# Editing an antibody Fv against protein translation factor SUI1 homolog

Target, protein translation factor SUI1 homolog: MDLQDQLKNLFPDHEPETPEPTAAEKSDIWLQDDPIICKYEKRKGKPITILEGYNGAESDFKKLAKELKTKLSVGGSFKNGQIIIQGDYRDRIMTLLKEKGFSVKRVGG

Starting Fv, numbered sequentially along its heavy (H:) and light (L:) chains: VH: EVQLVESGGGLIQPGGSLRLSCAASGFDIDDYDMSWVRQAPGKGLEWVSVIDTEGDTHYADSVKGRFTISRDNSKNTLYLQMSSLRAEDTAVYYCARSDFGDMEYWGQGTMVTVSS VL: DIQMTQSPFTLSASVGDRVTITCRASQSIMGNLNWYQQKPGKAPKLLIYAATNLQSGVPSRFSGSESGTDFTLTISSLQPEDFATYYCQQALSMVTTFGQGTKVEIK

Structure prediction before any mutation:
């Protein structure tokens, strides 16, 4: 049972599934069929999560990078079409991307 | 060789404003996260602010709304605009170059004294 | 914010002693822990990054370790030049934080 199932069990009158986004939260991010690649590296002994393989507008993927950095409260950058996030956040990032409607593929170990 | 040189410190009255500068050489300032760290006399290090490579800024709660970090890439210079200064802002102010939060390069600091 | 609790605040030691300084993070920082040395009137100097890696030019008597959210800086045999103040820093968050510092003094 994942965390979201546990929350639904604890708060059954909660209506989580279809909040209409506010006008400020509406996103034009194109939901491609191909998966976003979510991979892990170590750089200078530090875990790093890397997202790549988005074929839509680069500006939208850059905005996604900023959203992830804010939600996770961690450092990161956007370079060469890749989102780079400090820390091993693959599981949480894959969950967030799937909630947005993306297919996601885990690569590396 | 990487060098960071802070300037602009001095004596200022409470409520005043001051702009600190950090001249960088040996690297392009927009290629790294750049931070300000301060140290009150006889006290520990306190992080103040960072500007990342994308220009996004973050601040310690103690300075939010009063301090603004910025940079001028044509002059390769980092700035800290300080306003509504208080006695507790009295400190040596260091600029530092960050690489994923690792502060390998520091300036020698500039002293800000806020006193009536 | 991630809080870093450093201990002790002051440590008296003699040349040749083994010195241990501890830092605890309020939450997981995934090994993003740095150690700095600072001498009076000087800027801090990075000693250890990513919890265990010696910065270039740092003597091998310095070492770092981690266990969960607990981090340790060890000086295996204290030298006269090692009397200084040491700071830990979490570097996972853009809102980075330092420990309060440990002043290592001559006994």
């Amino acid at each position: 049972m994942d965390l979201q199932d546990q929350l639904k069990n604890l708060f059954p009158d909660h209506e989580p599934e279809t909040p209409e986004p506010t006008a400020a939260e509406k996103s034009d991010i194109w939901l491609q069929d191909d998966p976003i690649i979510c991979k892990y590296e170590k750089r200078k002994g530090k875990p790093i999560t890397i997202l790549e393989g988005y074929n839509g507008a680069e500006s939208d993927f850059k905005k996604l990078a900023k959203e992830l950095k804010t939600k996770l409260s961690v450092g990161g950058s956007f370079k060469n079409g890749q989102i780079i996030i400090q820390g091993d956040y693959r599981d949480r990032i894959m969950t967030l991307l799937k909630e947005k409607g993306f297919s996601v593929k885990r690569v590396g170990g | 060789e990487v060098q960071l040189v802070e300037s602009g410190g001095g004596l200022i009255q409470p409520g005043g404003s001051l702009r600190l500068s950090c001249a960088a050489s040996g690297f392009d300032i927009d290629d790294y996260d750049m931070s300000w760290v301060r140290q009150a006399p006889g006290k520990g290090l306190e992080w103040v602010s960072v500007i990342d490579t994308e220009g996004d800024t973050h601040y310690a709660d103690s300075v939010k709304g009063r301090f603004t970090i910025s940079r001028d890439n044509s002059k390769n210079t980092l700035y800290l605009q300080m306003s509504s200064l208080r006695a507790e802002d009295t400190a040596v102010y260091y600029c530092a170059r960050s690489d994923f939060g690792d502060m390998e390069y520091w300036g020698q600091g500039t002293m800000v004294t806020v006193s009536s | 914010d991630i809080q870093m609790t450093q201990s002790p605040f002051t440590l008296s030691a003699s040349v040749g002693d083994r010195v241990t300084i501890t830092c605890r993070a309020s939450q997981s920082i995934m090994g993003n822990l740095n150690w700095y040395q600072q001498k009076p009137g000087k800027a801090p100097k990075l000693l250890i990054y990513a919890a265990t890696n010696l910065q270039s030019g740092v003597p091998s008597r310095f070492s770092g370790s981690e266990s969960g959210t607990d981090f340790t800086l060890t000086i295996s045999s204290l030298q006269p030049e090692d009397f200084a103040t040491y700071y830990c820093q979490q570097a996972l968050s853009m809102v980075t934080t330092f420990g309060q510092g440990t002043k290592v003094e001559i006994k």

Every structure and binding outcome here is computed rather than measured.

## Step 1: H:D102N and L:N53Y

With H:D102N and L:N53Y, the predicted interaction is greatly weakened. H:D102 forms a salt bridge with K46 (unprefixed residues are the target's), while L:N53 only grazes K44 and G45. The variant has no reliable pose, so either the lost charge or the added bulk could be responsible. The starting Fv remains the parent sequence.

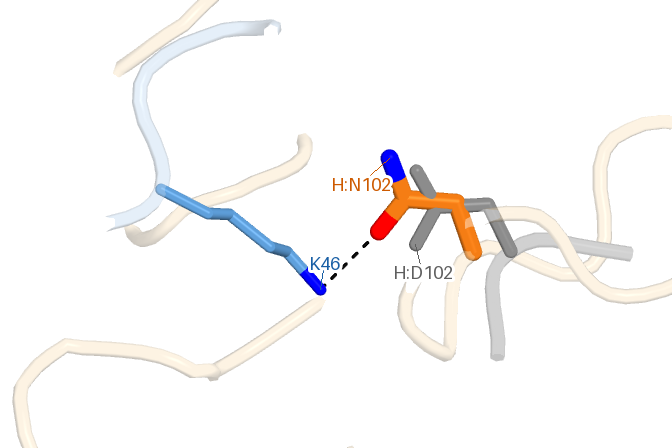
H:D102N beside K46, with the old side chain gray, the new one orange and the target blue. Here and below, any dashes link polar atoms that lie close in one sampled model; the discussion ignores those that don't recur across predictions.

## Step 2: L:A91Y

For L:A91Y, modelled binding deteriorates sharply relative to the parent sequence. This CDR-L3 alanine hydrogen-bonds to Q86 through its backbone. A tyrosine ring may not fit here, though there is no trustworthy pose to show it. The edit is dropped.

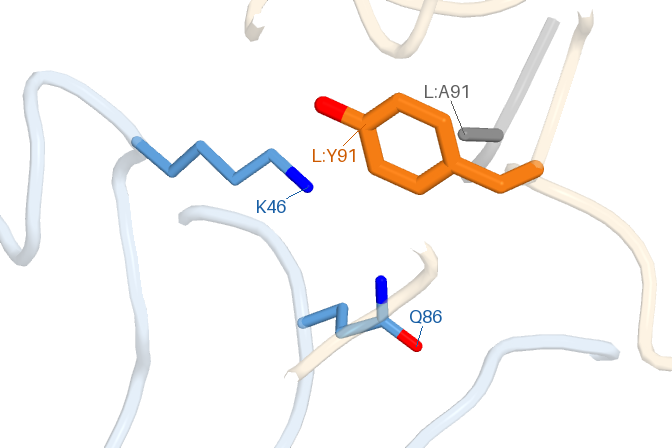
L:A91Y with target residues K46 and Q86.

## Step 3: L:Y49W

In silico, L:Y49W should lower affinity. Both rings at this framework position rest against K44, but neighboring L:A50 loses contact with G45. The larger indole may disturb the local fit, and tyrosine stays.

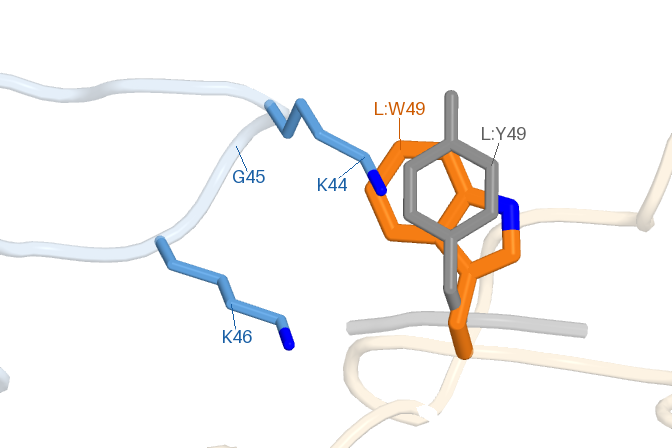
L:Y49W near K44, G45 and K46.

## Step 4: H:E54D

Consider H:E54D, which is predicted to improve binding. Aspartate in CDR-H2 keeps glutamate's salt bridge with K69 and hydrogen bond to the F78 backbone, and adds packing against S77 and F78. H:D56 also gains a bridge to K69. Being one methylene shorter, the acid plausibly lets the loop sit more snugly. The edit joins the parent sequence.

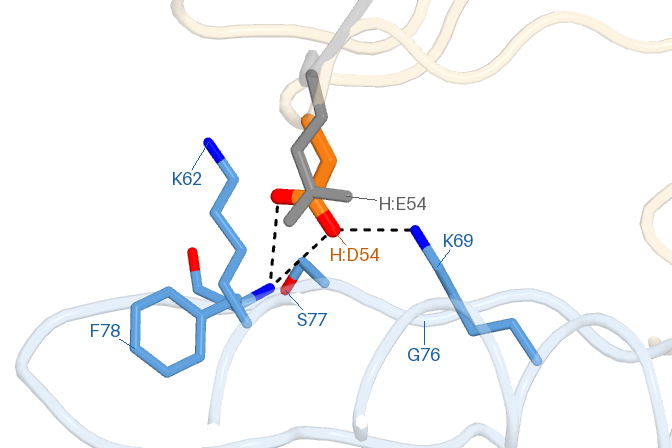
H:E54D among K69, S77 and F78.

## Step 5: L:A91L

Versus the parent sequence, L:A91L is probably a far weaker binder in the model, and is discarded. Alanine's backbone bonds to Q86, whereas leucine, like tyrosine, yields no dependable pose. Together they suggest little room for a projecting side chain.

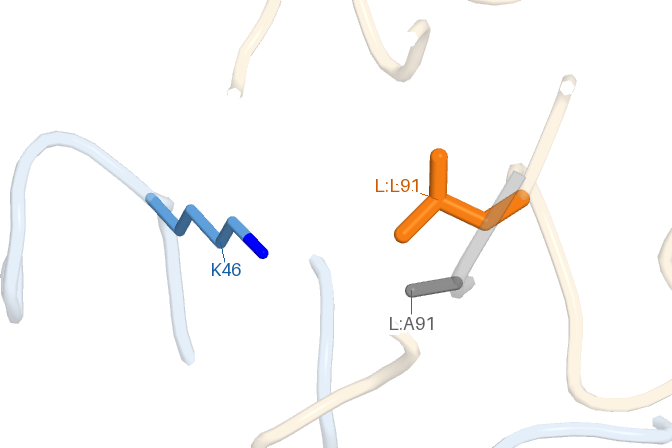
L:A91L next to K46.

## Step 6: H:T53S and L:M30L

In the H:T53S and L:M30L variant, the computed interaction is much weaker. Threonine and serine at H:53 both merely brush the target. L:M30 lies against G87, D88 and Y89, but leucine makes no lasting contact, and L:L92 loses its hold on V74, G75 and Q86. This points toward the light-chain edit without isolating it. Neither is kept.

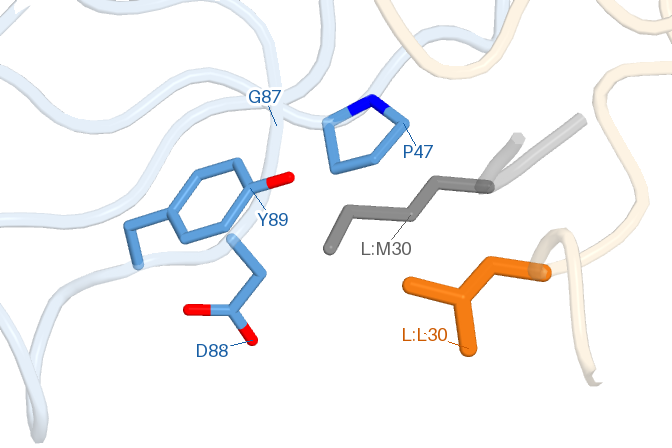
L:M30L with P47, G87, D88 and Y89.

## Step 7: H:F100V

With H:F100V, predicted binding deteriorates steeply. This CDR-H3 position keeps its backbone hydrogen bond to K46, but its packing shifts from Q86 to K46. Short, beta-branched valine may fill the space poorly, and phenylalanine stays.

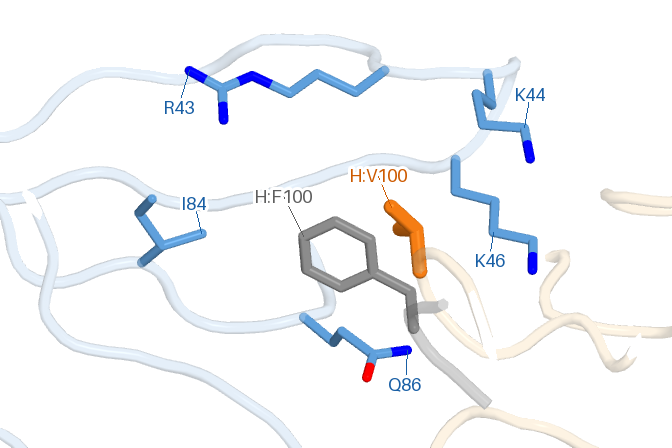
H:F100V near K46, I84 and Q86.

## Step 8: H:D52E

By computation, H:D52E should reduce affinity. Either acid pairs with K69, yet with glutamate H:D54 loses its S77 packing and L:L92 its backbone bond to G75. The extra length may nudge the partners out of register, and the edit is rejected.

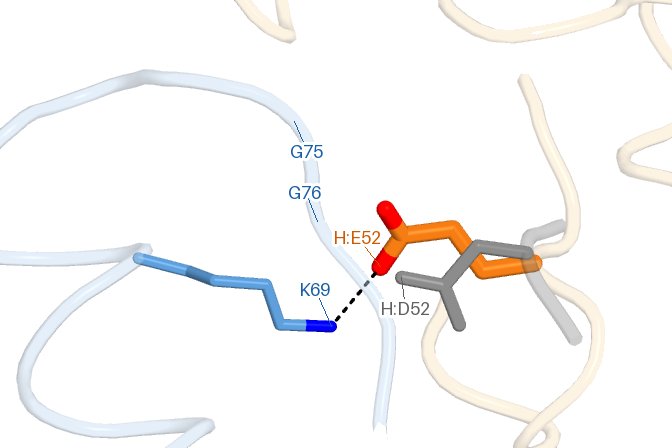
H:D52E beside K69, G75 and G76.

## Step 9: L:L92R

Take L:L92R, which tends to worsen modelled binding. Arginine hydrogen-bonds to Y89 and the backbones of L72 and S73, but gives up leucine's packing against V74 and Q86 and its backbone bond to G75. L:M30 also loses G87 and Y89. The new polar contacts apparently cannot repay these losses, and leucine stays.

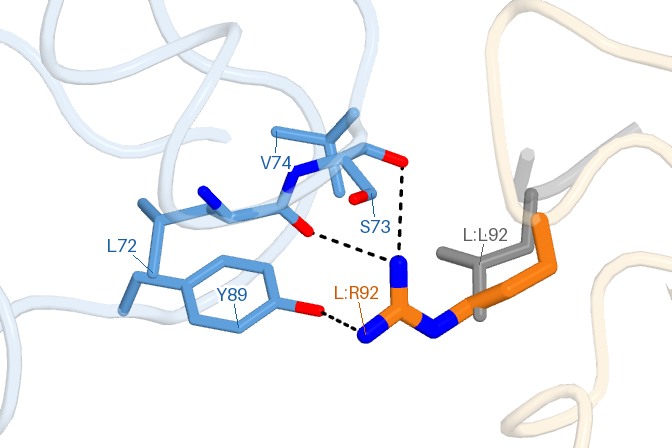
L:L92R near L72, S73, V74 and Y89, with the old binder overlaid on the new pose.

## Step 10: H:D99P and L:Y49F

Against the parent sequence, the H:D99P and L:Y49F variant is expected to be the weaker binder. Proline forfeits the H:D99 salt bridge to K44, while phenylalanine leans on that lysine as tyrosine does. The bond from L:L92 to G75 also disappears. Proline is the likelier cause, though neither edit is tested alone. Both are dropped.

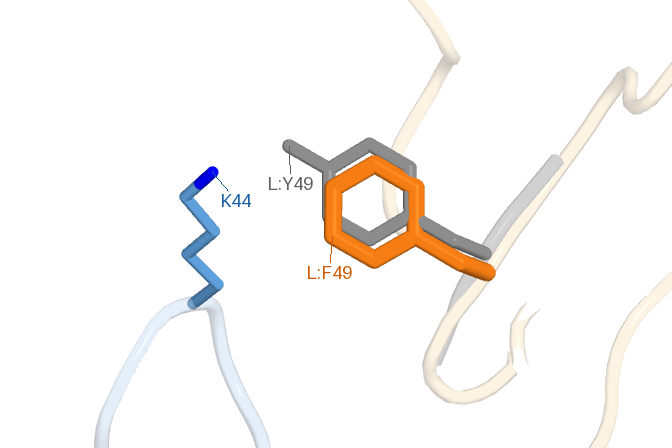
L:Y49F alongside K44.

## Step 11: L:M30Q

In the L:M30Q variant, the predicted interaction is strengthened. Glutamine in CDR-L1 still touches G87, and trades methionine's packing against D88 and Y89 for a hydrogen bond to the D88 backbone. Unlike leucine, it has roughly methionine's reach, and its amide seems to suit this loop's backbone. The edit enters the parent sequence.

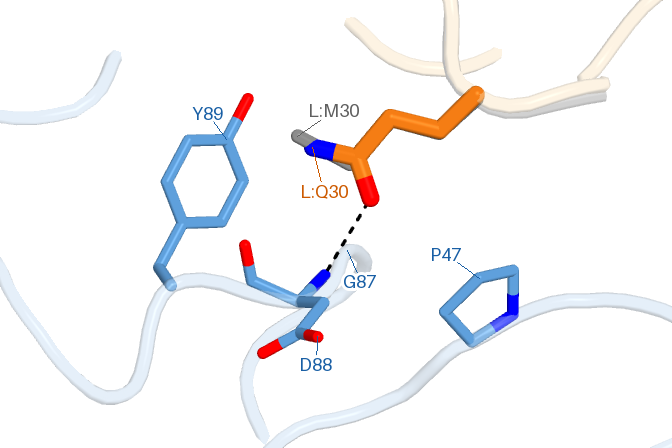
L:M30Q with P47, G87, D88 and Y89.

## Step 12: L:N32W and L:A91P

For L:N32W with L:A91P, computed binding improves, and both edits are carried forward. Asparagine touches K46 and hydrogen-bonds to Q86. Tryptophan spreads across K46, P47, I48 and Q86 and bonds to the P47 backbone, as suits a broad ring with an NH donor.

Proline keeps alanine's backbone bond to Q86, and its compact ring may fit where leucine and tyrosine seem not to. Nearby, L:L92 gains a backbone bond to Q86, H:F100 exchanges Q86 for K44, and H:D102 adds a bridge to K44. The paired test cannot divide the credit.

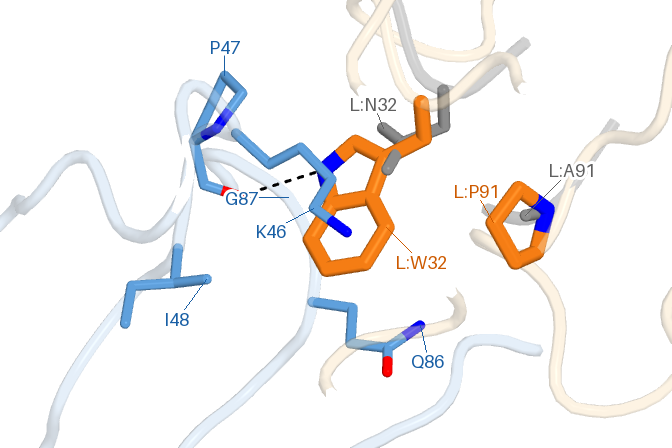
L:N32W and L:A91P among K46, P47, I48 and Q86.

## Step 13: L:Y49H

In silico, L:Y49H should not appreciably alter affinity. Histidine lies against K44 just as tyrosine does, suggesting that a single ring is enough. With no gain, the parent sequence stands.

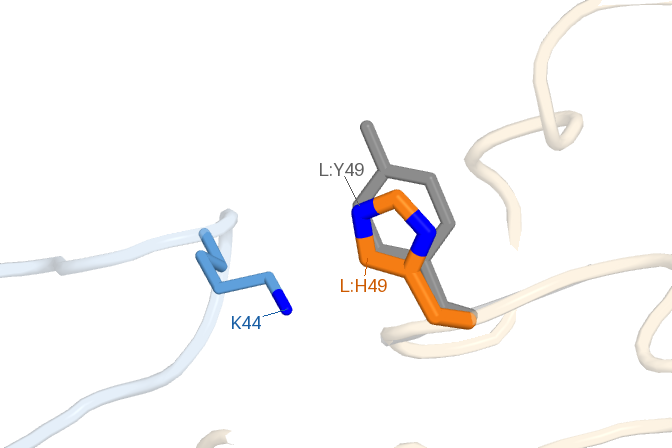
L:Y49H beside K44.

## Step 14: H:D99E and L:S93Q

Consider H:D99E with L:S93Q, which together leave predicted binding about the same. Glutamate preserves the K44 salt bridge, while glutamine loses serine's hydrogen bond to the S73 backbone and only skims the surface. The effects may be small or may cancel. Neither edit is adopted.

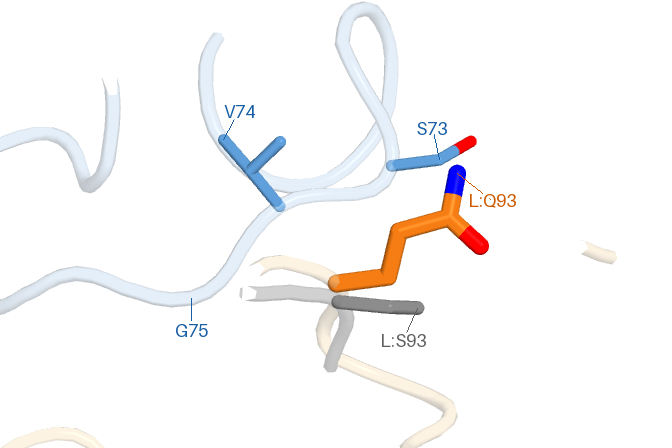
L:S93Q near S73, V74 and G75.

## Step 15: H:F100E

Versus the parent sequence, H:F100E is predicted to be about as good a binder. The backbone bond to K46 survives, but packing against R43 and K44 goes, as does the bridge from H:D102 to K44. The contacts do not explain the tie, though an acid near so many basic residues might compensate. Phenylalanine is retained.

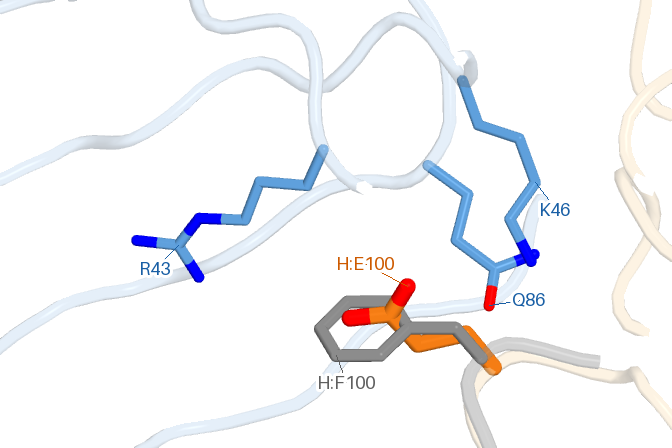
H:F100E near R43, K46 and Q86, with the old binder overlaid on the new pose.

## Step 16: L:A50D

In the L:A50D variant, the modelled interaction is weakened. Alanine in CDR-L2 nestles against G45 and K46. Aspartate gains a K46 salt bridge but leaves G45, and H:F100 loses its K44 packing and backbone bond to K46. The new charge pair seems to disrupt more than it adds, and alanine stays.

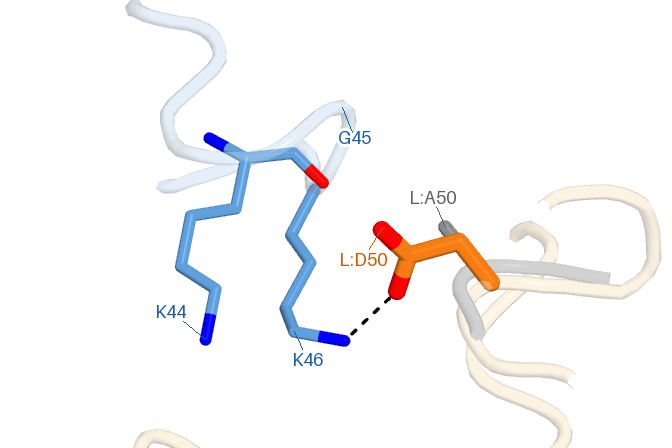
L:A50D with K44, G45 and K46.

## Step 17: H:F100L and L:M94P

For H:F100L with L:M94P, expected binding persists essentially unchanged. Leucine reproduces phenylalanine's contacts with R43, K44 and K46, hinting that aromaticity is dispensable here. Proline touches V74 where methionine touches S73. The parent sequence is kept.

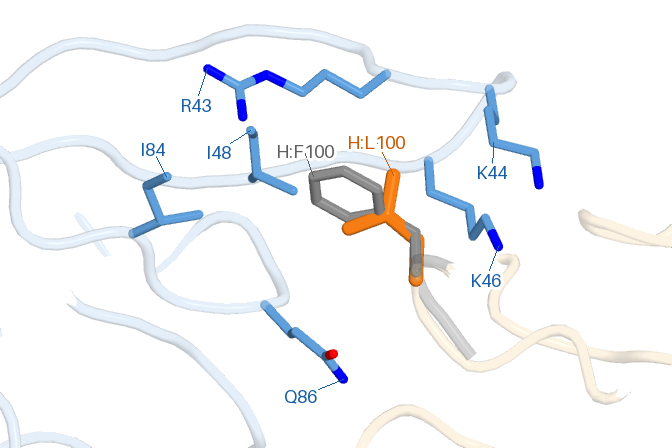
H:F100L among R43, K44 and K46.

## The resulting design

The best design carries H:E54D, L:M30Q, L:N32W and L:A91P. It has a confidently modelled interface and is predicted to bind far better than the starting Fv.

Final sequence: VH: EVQLVESGGGLIQPGGSLRLSCAASGFDIDDYDMSWVRQAPGKGLEWVSVIDTDGDTHYADSVKGRFTISRDNSKNTLYLQMSSLRAEDTAVYYCARSDFGDMEYWGQGTMVTVSS VL: DIQMTQSPFTLSASVGDRVTITCRASQSIQGWLNWYQQKPGKAPKLLIYAATNLQSGVPSRFSGSESGTDFTLTISSLQPEDFATYYCQQPLSMVTTFGQGTKVEIK

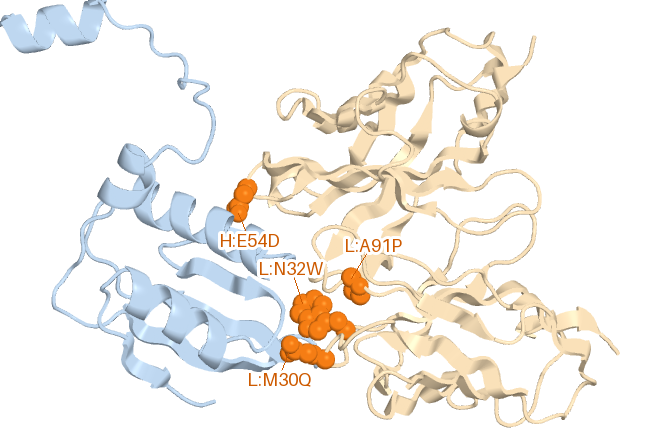
The whole final complex, with the target pale blue, the binder pale orange and side chains that differ from the start as orange spheres.

## What this target wants from a binder

The predictions favor acids facing two lysine patches. H:D52, H:D54 and H:D56 surround K69, with H:D56 also reaching K66, while H:D99 pairs with K44 and H:D102 with K44 and K46. Length matters too, since aspartate outperforms glutamate at both H:52 and H:54.

On the light chain, they favor close packing combined with hydrogen bonds involving backbone atoms. That means glutamine at L:30 for the G87 and D88 loop, leucine at L:92 against V74, G75 and Q86, and tryptophan at L:32 over K46 to I48, together with compact proline at L:91. There is some latitude at L:49, which accepts histidine, and at H:100, which accepts glutamate in the final background, or leucine alongside L:M94P.

The predictions argue against bulky side chains at L:91, tryptophan at L:49 and valine at H:100. They also disfavor new polar contacts that cost existing packing and backbone bonds, as with arginine at L:92 and aspartate at L:50.